# Mutating a minibinder against sulredoxin

The target was sulredoxin from Methanomethylovorans.

Target sequence: MPEPSWVFALNAEELKENTLKLVQINDKPVLLIRKEGQIYALSNKCKHMGCPLSAGSLEDHTLRCSCHGWRYDIKTGEYLGSRDISLKAYESKIENGKVFVYI

Starting minibinder sequence: SRRLREAIRRLREAYRELKREAREAVRREGSFSRQDVDRFHLEFFRRYLRLIEETGVDSPEFKKAYMELDSRFLRFLERVYRRQQ

Predicted starting complex, target first:
Amino acid sequence: MPEPSWVFALNAEELKENTLKLVQINDKPVLLIRKEGQIYALSNKCKHMGCPLSAGSLEDHTLRCSCHGWRYDIKTGEYLGSRDISLKAYESKIENGKVFVYI
Amino acid sequence: SRRLREAIRRLREAYRELKREAREAVRREGSFSRQDVDRFHLEFFRRYLRLIEETGVDSPEFKKAYMELDSRFLRFLERVYRRQQ
């Protein structure tokens, strides 16, 4: 299995505060979220029925799926109804105006 | 099919049971939080998955029945939540 590495995702200016942005990194759909200056990177597939989370909405640090309203903590990827269910969360960072994801 | 009709019947039973459990939880606790909405919502999904395992029914028709009831269940849970605010 390949070792994870820091991979360029997009320029930081392309990811506005309080927005969701879907990017493809190594052929994986990764959801990027900017909230209170921090970048969060999550898998884009809802654990309920598989709907794309990029079509959802953000309220504070809660990501809500557009299909049936499952809600996730963007910091951890956890479903708010049970910690046993979570989205894969990736480390992310901003360096020199660029967003990187560890994947 | 007969198995599909039975699966849907049991799904409707689970839907009714979970509504009763949510109302009972309100009576017992005097409250119903956003986290309660999420917990009950997950429980209905888990019952749907359990029915697939028990009945062997994993069809588009059964999925559609679940999705319709799930939308109604979420609206019910949201009403319970709002009443407790």

All the structures and effects that follow were predicted by computation, and none was measured in an experiment.

## L42M

We begin with L42M, which made the modelled interaction much weaker. In the starting binder, L42 sat on helix 2 and nestled against the target's W70, Y79 and I85. With methionine there, the binder could not be placed reliably. Both side chains are hydrophobic, so this patch probably suited the compact, branched shape of leucine better than a longer, more flexible chain.

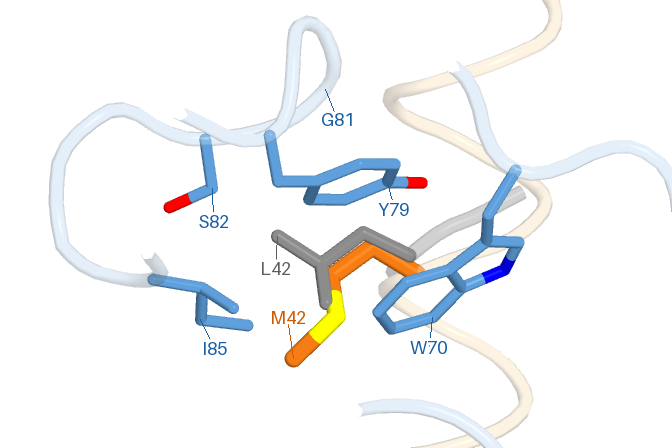
L42M is shown near target W70, Y79 and I85, with the old side chain in gray, the new one in orange and the target's residues in blue. These views use one predicted model apiece and draw its polar contacts as dashes; some don't hold up in repeat predictions, and the text doesn't count them.

## D38E/M67F

With D38E/M67F, the modelled interaction got weaker. On binder helix 2, D38 had formed a salt bridge with target R71, made a backbone hydrogen bond with Y79 and touched L80. On helix 3, M67 had rested against the target's M49 and H68. Both mutations added bulk, so crowding was possible, but the mutant's placement was too uncertain to tell us.

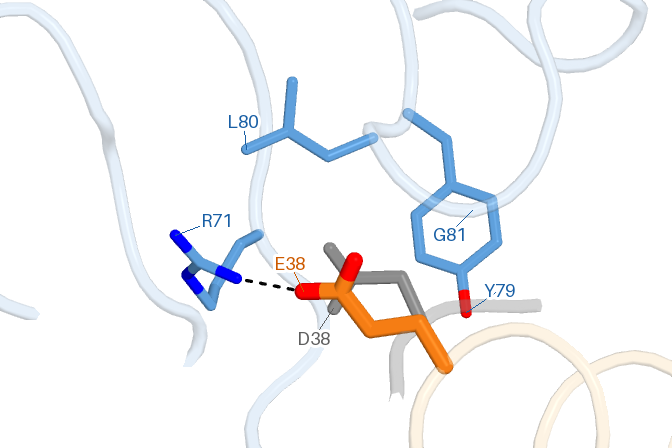
D38E is shown beside target R71, Y79 and L80.

## R34E/F45D

The mutant R34E/F45D had a far weaker modelled interaction. On helix 2, the binder's R34 had lain close to another positive residue, target R71, while F45 had covered the target's H48 and W70. No dependable pose emerged. Putting a carboxylate where an aromatic ring had met other rings seems the likelier cost, although the two mutations were not separated.

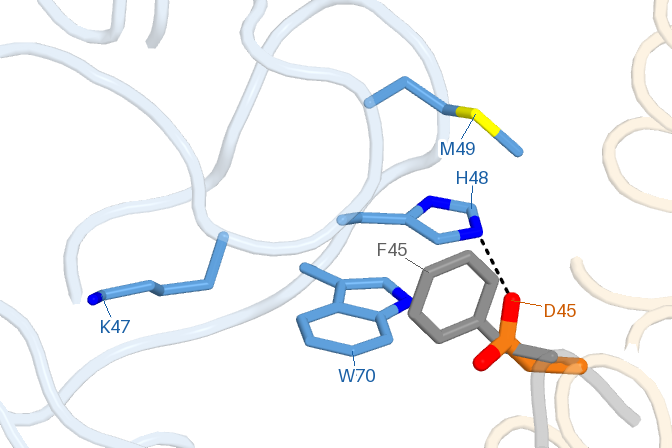
F45D appears with target H48, M49 and W70.

## F45M/Y66F

Next came F45M/Y66F, and the modelled interaction weakened greatly. Y66, on binder helix 3, had hydrogen-bonded to target H48 and leaned against both H48 and M49. Phenylalanine kept that ring but lacked the hydroxyl, while methionine at binder position 45 gave up a ring altogether. Either loss could have mattered, and there was no trustworthy structure to inspect.

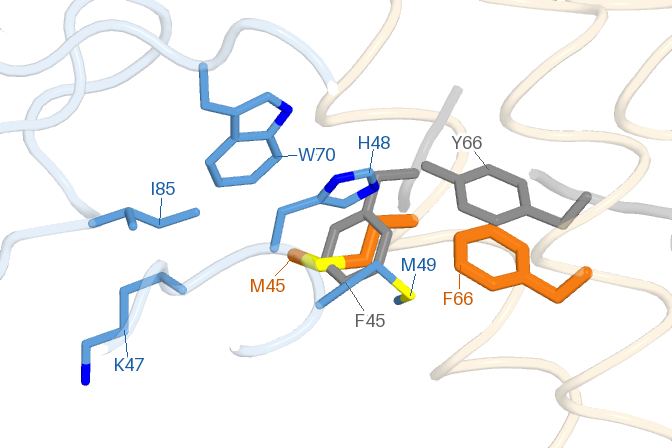
F45M and Y66F are drawn around target H48, M49 and W70.

## H41N/Y66F

H41N/Y66F weakened the modelled interaction. The binder's H41, on helix 2, had lain against target H68 and W70, and asparagine offered less surface for those rings. The binder also went without the Y66 hydroxyl again. With the bound arrangement unresolved, we cannot divide the effect between them.

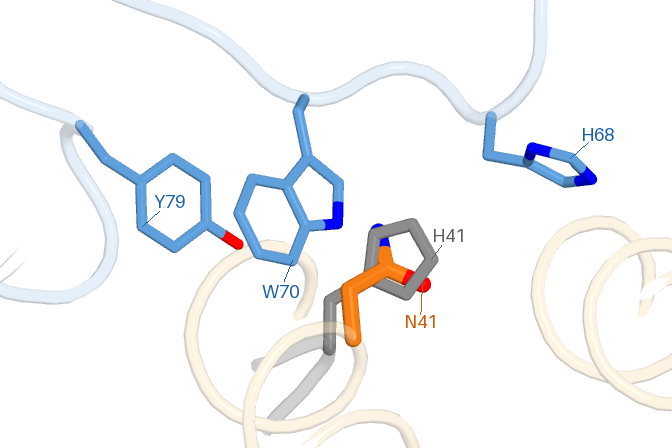
H41N is seen next to target H68, W70 and Y79.

## R39S/D70H

The modelled interaction was much weaker for R39S/D70H. R39 on binder helix 2 had contacted target G81, whereas D70 on helix 3 had only grazed the target's H48 and H68. Serine may have been too short to keep the first contact, or histidine too large for the second site, but the prediction offered no firm pose to check either idea.

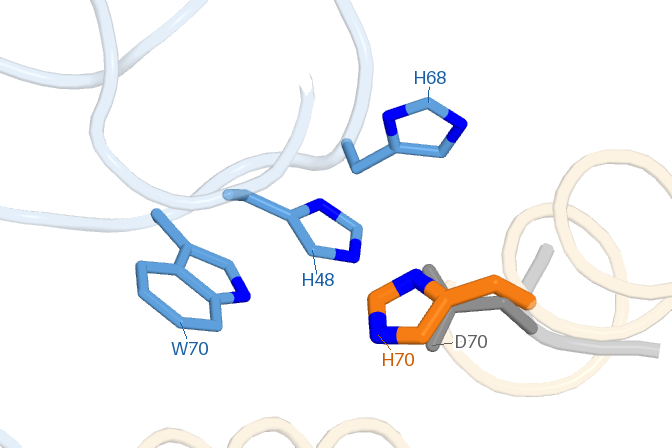
D70H is shown with target H48, H68 and W70.

## D38V

On its own, D38V gave a weaker modelled interaction, so the starting sequence remained our working design. Valine could not reproduce the aspartate's salt bridge with target R71, and it brought a branched, nonpolar group close to the backbone hydrogen bond with target Y79. Which difference mattered was unclear, since the mutant's position on the target was uncertain.

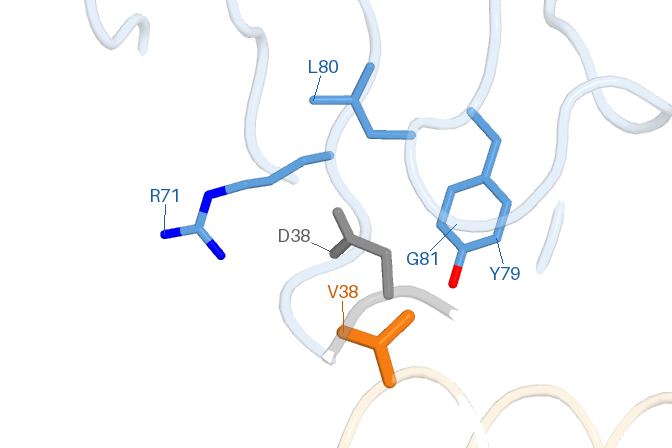
D38V appears alongside target R71, Y79 and L80.

## A25K/D70S

With A25K/D70S, the modelled interaction became much stronger, and this mutant became the working design. Binder position 25, on helix 1, had no consistent contact with the target before or after. S70 only skimmed the target's H48 and H68, as the aspartate had.

The visible changes lay elsewhere. The binder's H41 exchanged its packing against target W70 for a hydrogen bond, F45 reached target M49, and M67 gained a backbone hydrogen bond with target H68. A small, neutral residue at binder position 70 may have let its neighbours settle better. Still, the mutated residues' own contacts did not explain the gain, and neither mutation was tested alone.

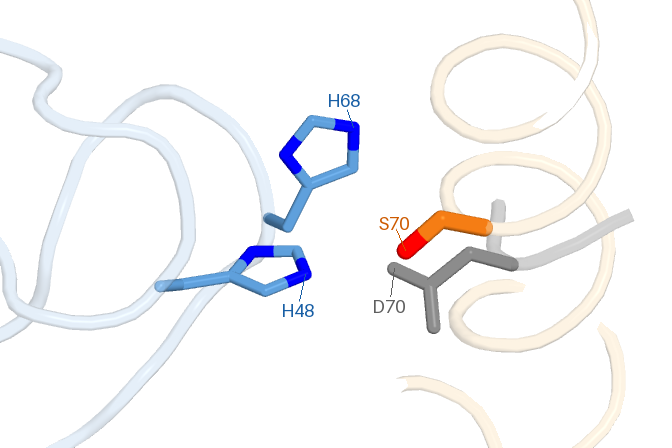
D70S is drawn near target H48 and H68.

## Q35R

Q35R left the modelled interaction essentially unchanged and was not kept. On binder helix 2, glutamine had made only glancing contact with target R71 and L80. Arginine formed a hydrogen bond to the backbone of L80, but the cost of ordering a long side chain near another positive charge may have offset it.

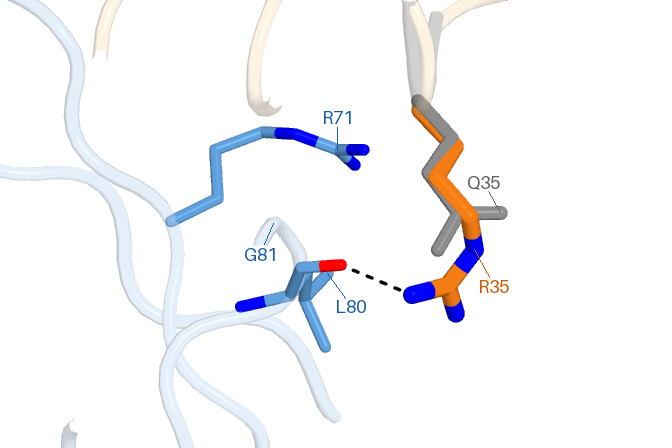
Q35R is shown by target R71, L80 and G81.

## H41R/L42A

A much weaker modelled interaction followed from H41R/L42A. The binder's H41 had touched target H68 and hydrogen-bonded to W70, whereas arginine bonded to the H68 backbone. Alanine at binder position 42 still met target Y79 but no longer reached W70 or I85.

Along helix 3, the binder's M67 and S71 lost hydrogen bonds with target H68, and L74 lost its contact there too. Binder R46 gained a hydrogen bond to target S82 and a salt bridge with D84, but these polar additions apparently could not replace the fit around the target's rings.

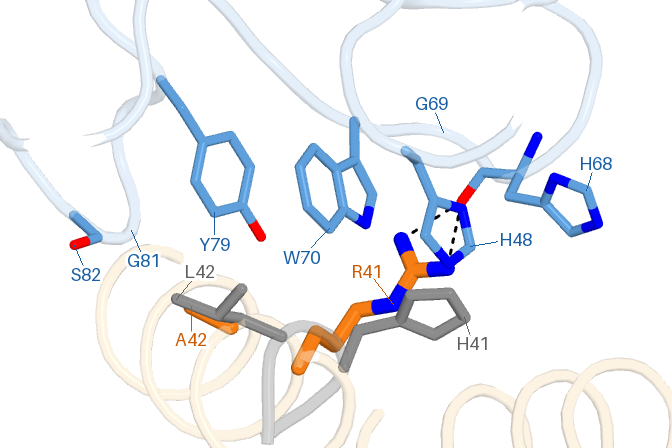
H41R and L42A are seen among target H68, W70 and Y79.

## F45L

The single mutation F45L made the modelled interaction far weaker. In the working design, F45 had spanned the target's H48, M49 and W70, and with leucine no convincing complex was predicted. Because nothing else changed, we can infer that hydrophobicity alone was insufficient here. The broad, flat face of the ring probably mattered.

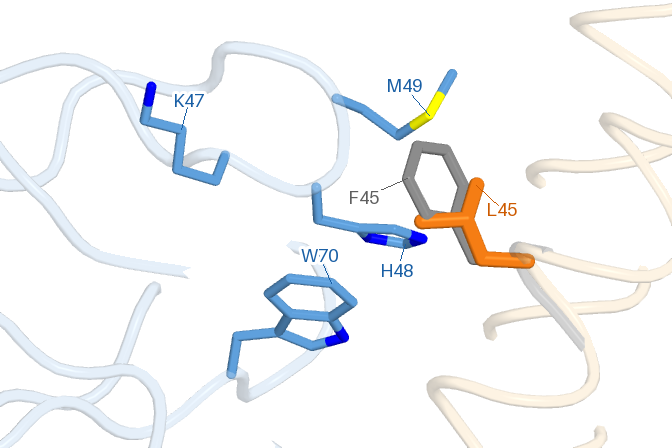
F45L is drawn against target H48, M49 and W70.

## D38S

D38S strengthened the modelled interaction and joined A25K/D70S in the working design. Serine gave up the salt bridge with target R71 and the contact with G81. It kept the backbone hydrogen bond with target Y79 and the contact with L80, and now also fitted against Y79. Meanwhile, the binder's Q35 settled against target L80, and E78 on helix 3 switched its salt bridge from target R64 to R71.

Recall that valine had also removed the charge at binder position 38, with the opposite result. Together, these mutants suggested that a small polar side chain mattered more there than a negative one.

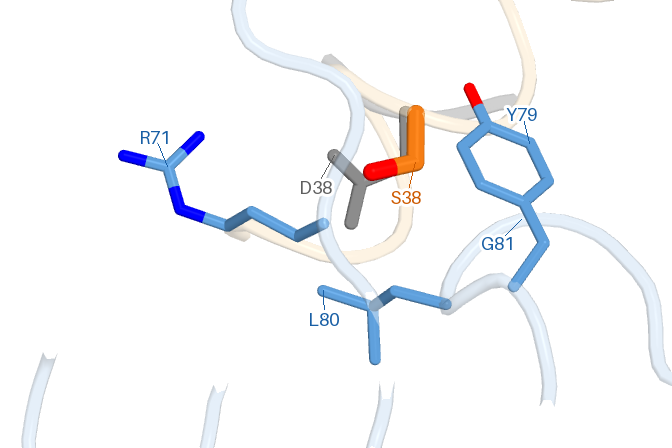
D38S appears next to target R71, Y79 and L80.

## Y66R

For Y66R, the modelled interaction was far weaker. The binder's tyrosine had supplied both a hydrogen bond to target H48 and a ring against H48 and M49. Arginine can donate hydrogen bonds, but its flexible, charged chain was presumably a poor substitute for that ring. Its contacts could not be established with any confidence.

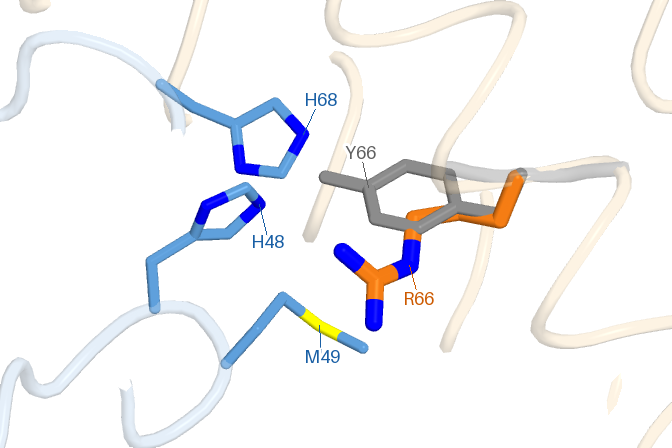
Y66R is overlaid on the earlier design's pose, near target H48, M49 and H68.

## S38I/F45K

S38I/F45K greatly weakened the modelled interaction, and no reliable binding geometry emerged. Isoleucine put a branched side chain where the binder's serine had fitted against target Y79 and L80. Lysine put a charge where F45 had met target H48, M49 and W70. Given D38V and F45L, either mutation could have contributed.

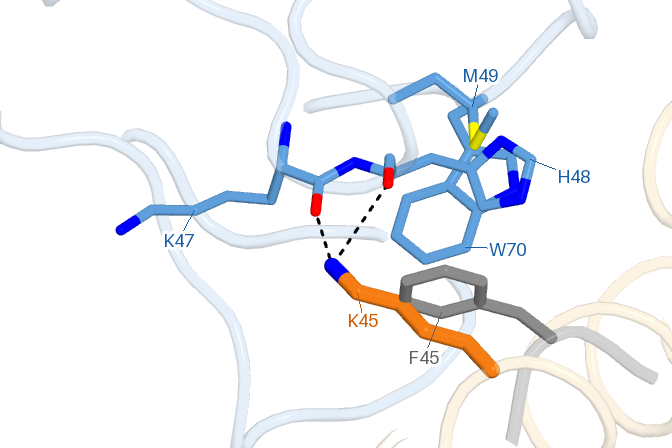
F45K is shown beside target K47, H48, M49 and W70.

## R34L/Q35I

The modelled interaction grew stronger with R34L/Q35I, and both mutations entered the working design. Leucine at binder position 34 preserved the contact with target R71 while removing a positive charge next to it. Isoleucine at position 35 kept the contact with target L80 and offered it a nonpolar partner.

Elsewhere, binder E78 regained its salt bridge with target R64 while holding R71, though binder H41 lost contact with target H68. Less repulsion and a better hydrophobic match were both plausible reasons for the gain, and this mutant did not distinguish them.

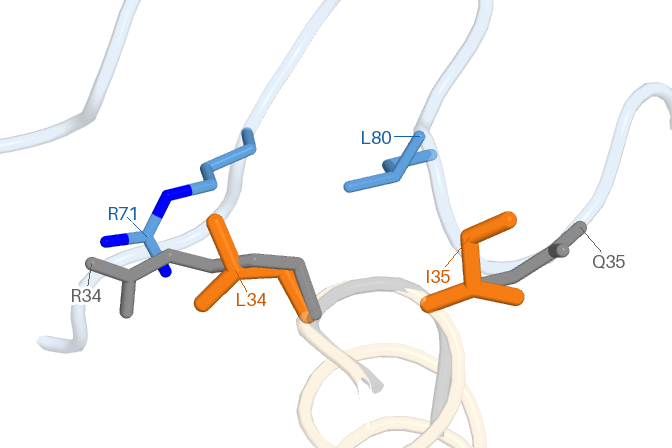
R34L and Q35I are drawn with target R71 and L80.

## S70L/S71T

S70L/S71T produced a weaker modelled interaction. On binder helix 3, leucine made fuller contact with target H68 than S70 had, but threonine lost the hydrogen bond from S71 to that histidine and found no lasting partner. Binder H41 gained packing against target H68 and W70, while K63, Y66 and L74 lost theirs against target M49, H48 and H68, respectively. The added bulk may have shifted helix 3, trading contacts along its length for local ones.

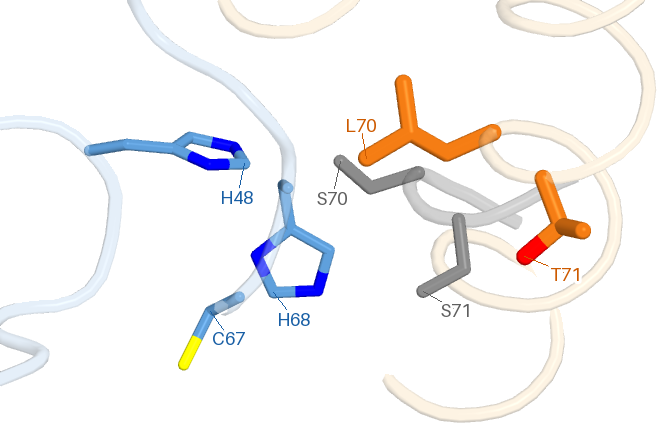
S70L and S71T appear near target H48, C67 and H68.

## F45N/E78W

With F45N/E78W, the modelled interaction became much weaker. Asparagine replaced the binder ring that had lain across target H48, M49 and W70, and tryptophan removed the charge that had paired with target R64 and R71. The mutant had no well-defined pose. Since position 45 had already proved sensitive, this told us little about E78 itself.

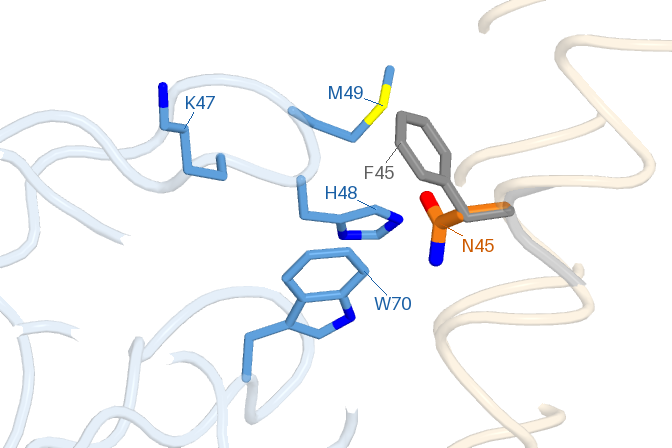
F45N is superimposed on the earlier design's pose, beside target H48, M49 and W70.

## H41Y/Y66H

The modelled interaction of H41Y/Y66H came out far weaker. Tyrosine at binder position 41 lost the hydrogen bond to target W70, although it lay against H68 and W70 and bonded to the H68 backbone. Histidine at binder position 66 kept none of the tyrosine's steady contacts with target H48 and M49. The binder's I35 also let go of target L80, and S71 and L74 of target H68, suggesting a disturbance across both helices.

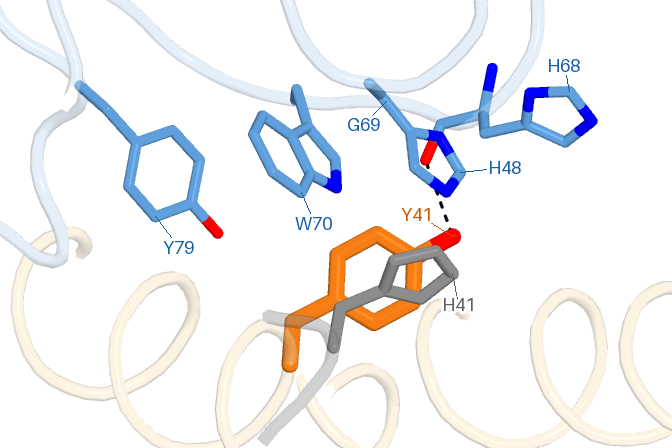
H41Y is seen with target H68, G69 and W70.

## Y66E/S71D

Y66E/S71D left the modelled interaction much weaker. The binder's new glutamate only brushed target H48 and M49, which tyrosine had engaged closely. Its new aspartate lost the serine's hydrogen bond to target H68 and scarcely reached C67 or H68. Binder H41 regained contact with target H68 but lost its hydrogen bond to W70, and binder M67 came away from target M49. Carboxylates are costly to remove from water, and these apparently found no partners to repay that cost.

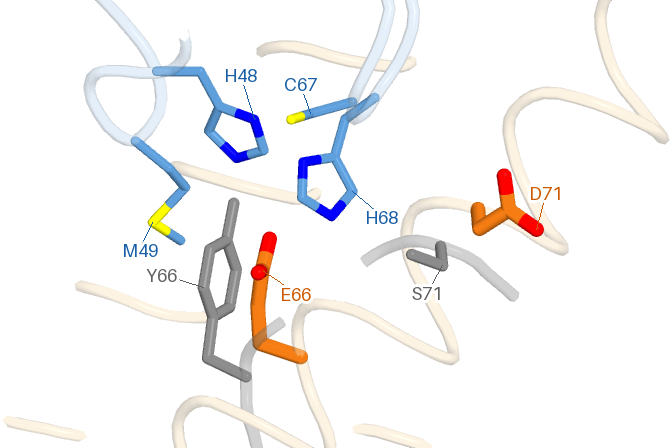
Y66E and S71D are shown around target H48, M49, C67 and H68.

## A25K/R34L/Q35I/D38S/D70S

The best design overall carried A25K/R34L/Q35I/D38S/D70S. Its modelled interaction was much stronger than that of the starting binder, and its interface was predicted with confidence.

Final sequence: SRRLREAIRRLREAYRELKREAREKVRREGSFSLIDVSRFHLEFFRRYLRLIEETGVDSPEFKKAYMELSSRFLRFLERVYRRQQ

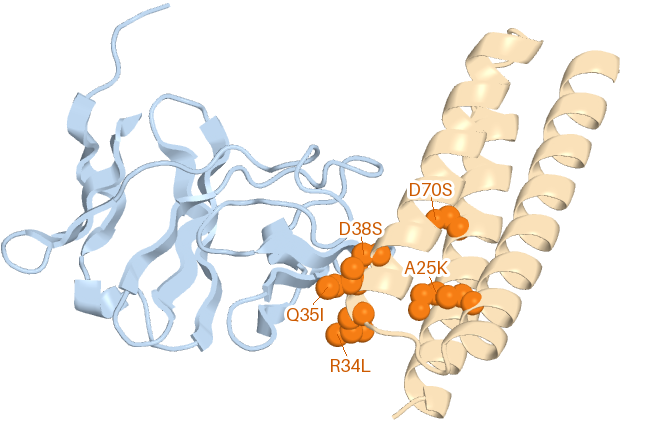
The whole final complex is shown with the target in pale blue, the binder in pale orange and the side chains that differ from the start as orange spheres.

So what did this target want from a binder? The predictions favored a core of leucine at binder position 42 against target W70, Y79 and I85, phenylalanine at 45 across target H48, M49 and W70, and tyrosine at 66 against target H48 and M49. A single substitution at each of these positions greatly weakened the modelled interaction.

Around that core, the favored design kept hydrogen bonds from H41 to target W70 and from S71 to target H68, along with salt bridges from E78 to target R64 and R71, although these positions were only ever changed in pairs. The predictions preferred a small, polar serine at binder position 38. On the evidence of paired mutations, they also favored serine at 70, which arrived with K25, and nonpolar residues at 34 and 35 facing target R71 and L80.

They argued against reshaping or charging the core, even by changes as mild as L42M or F45L, and against larger side chains at binder position 38 and, less certainly, at 70 and 71. The predicted gains came from keeping the core residues and adjusting size and charge around them.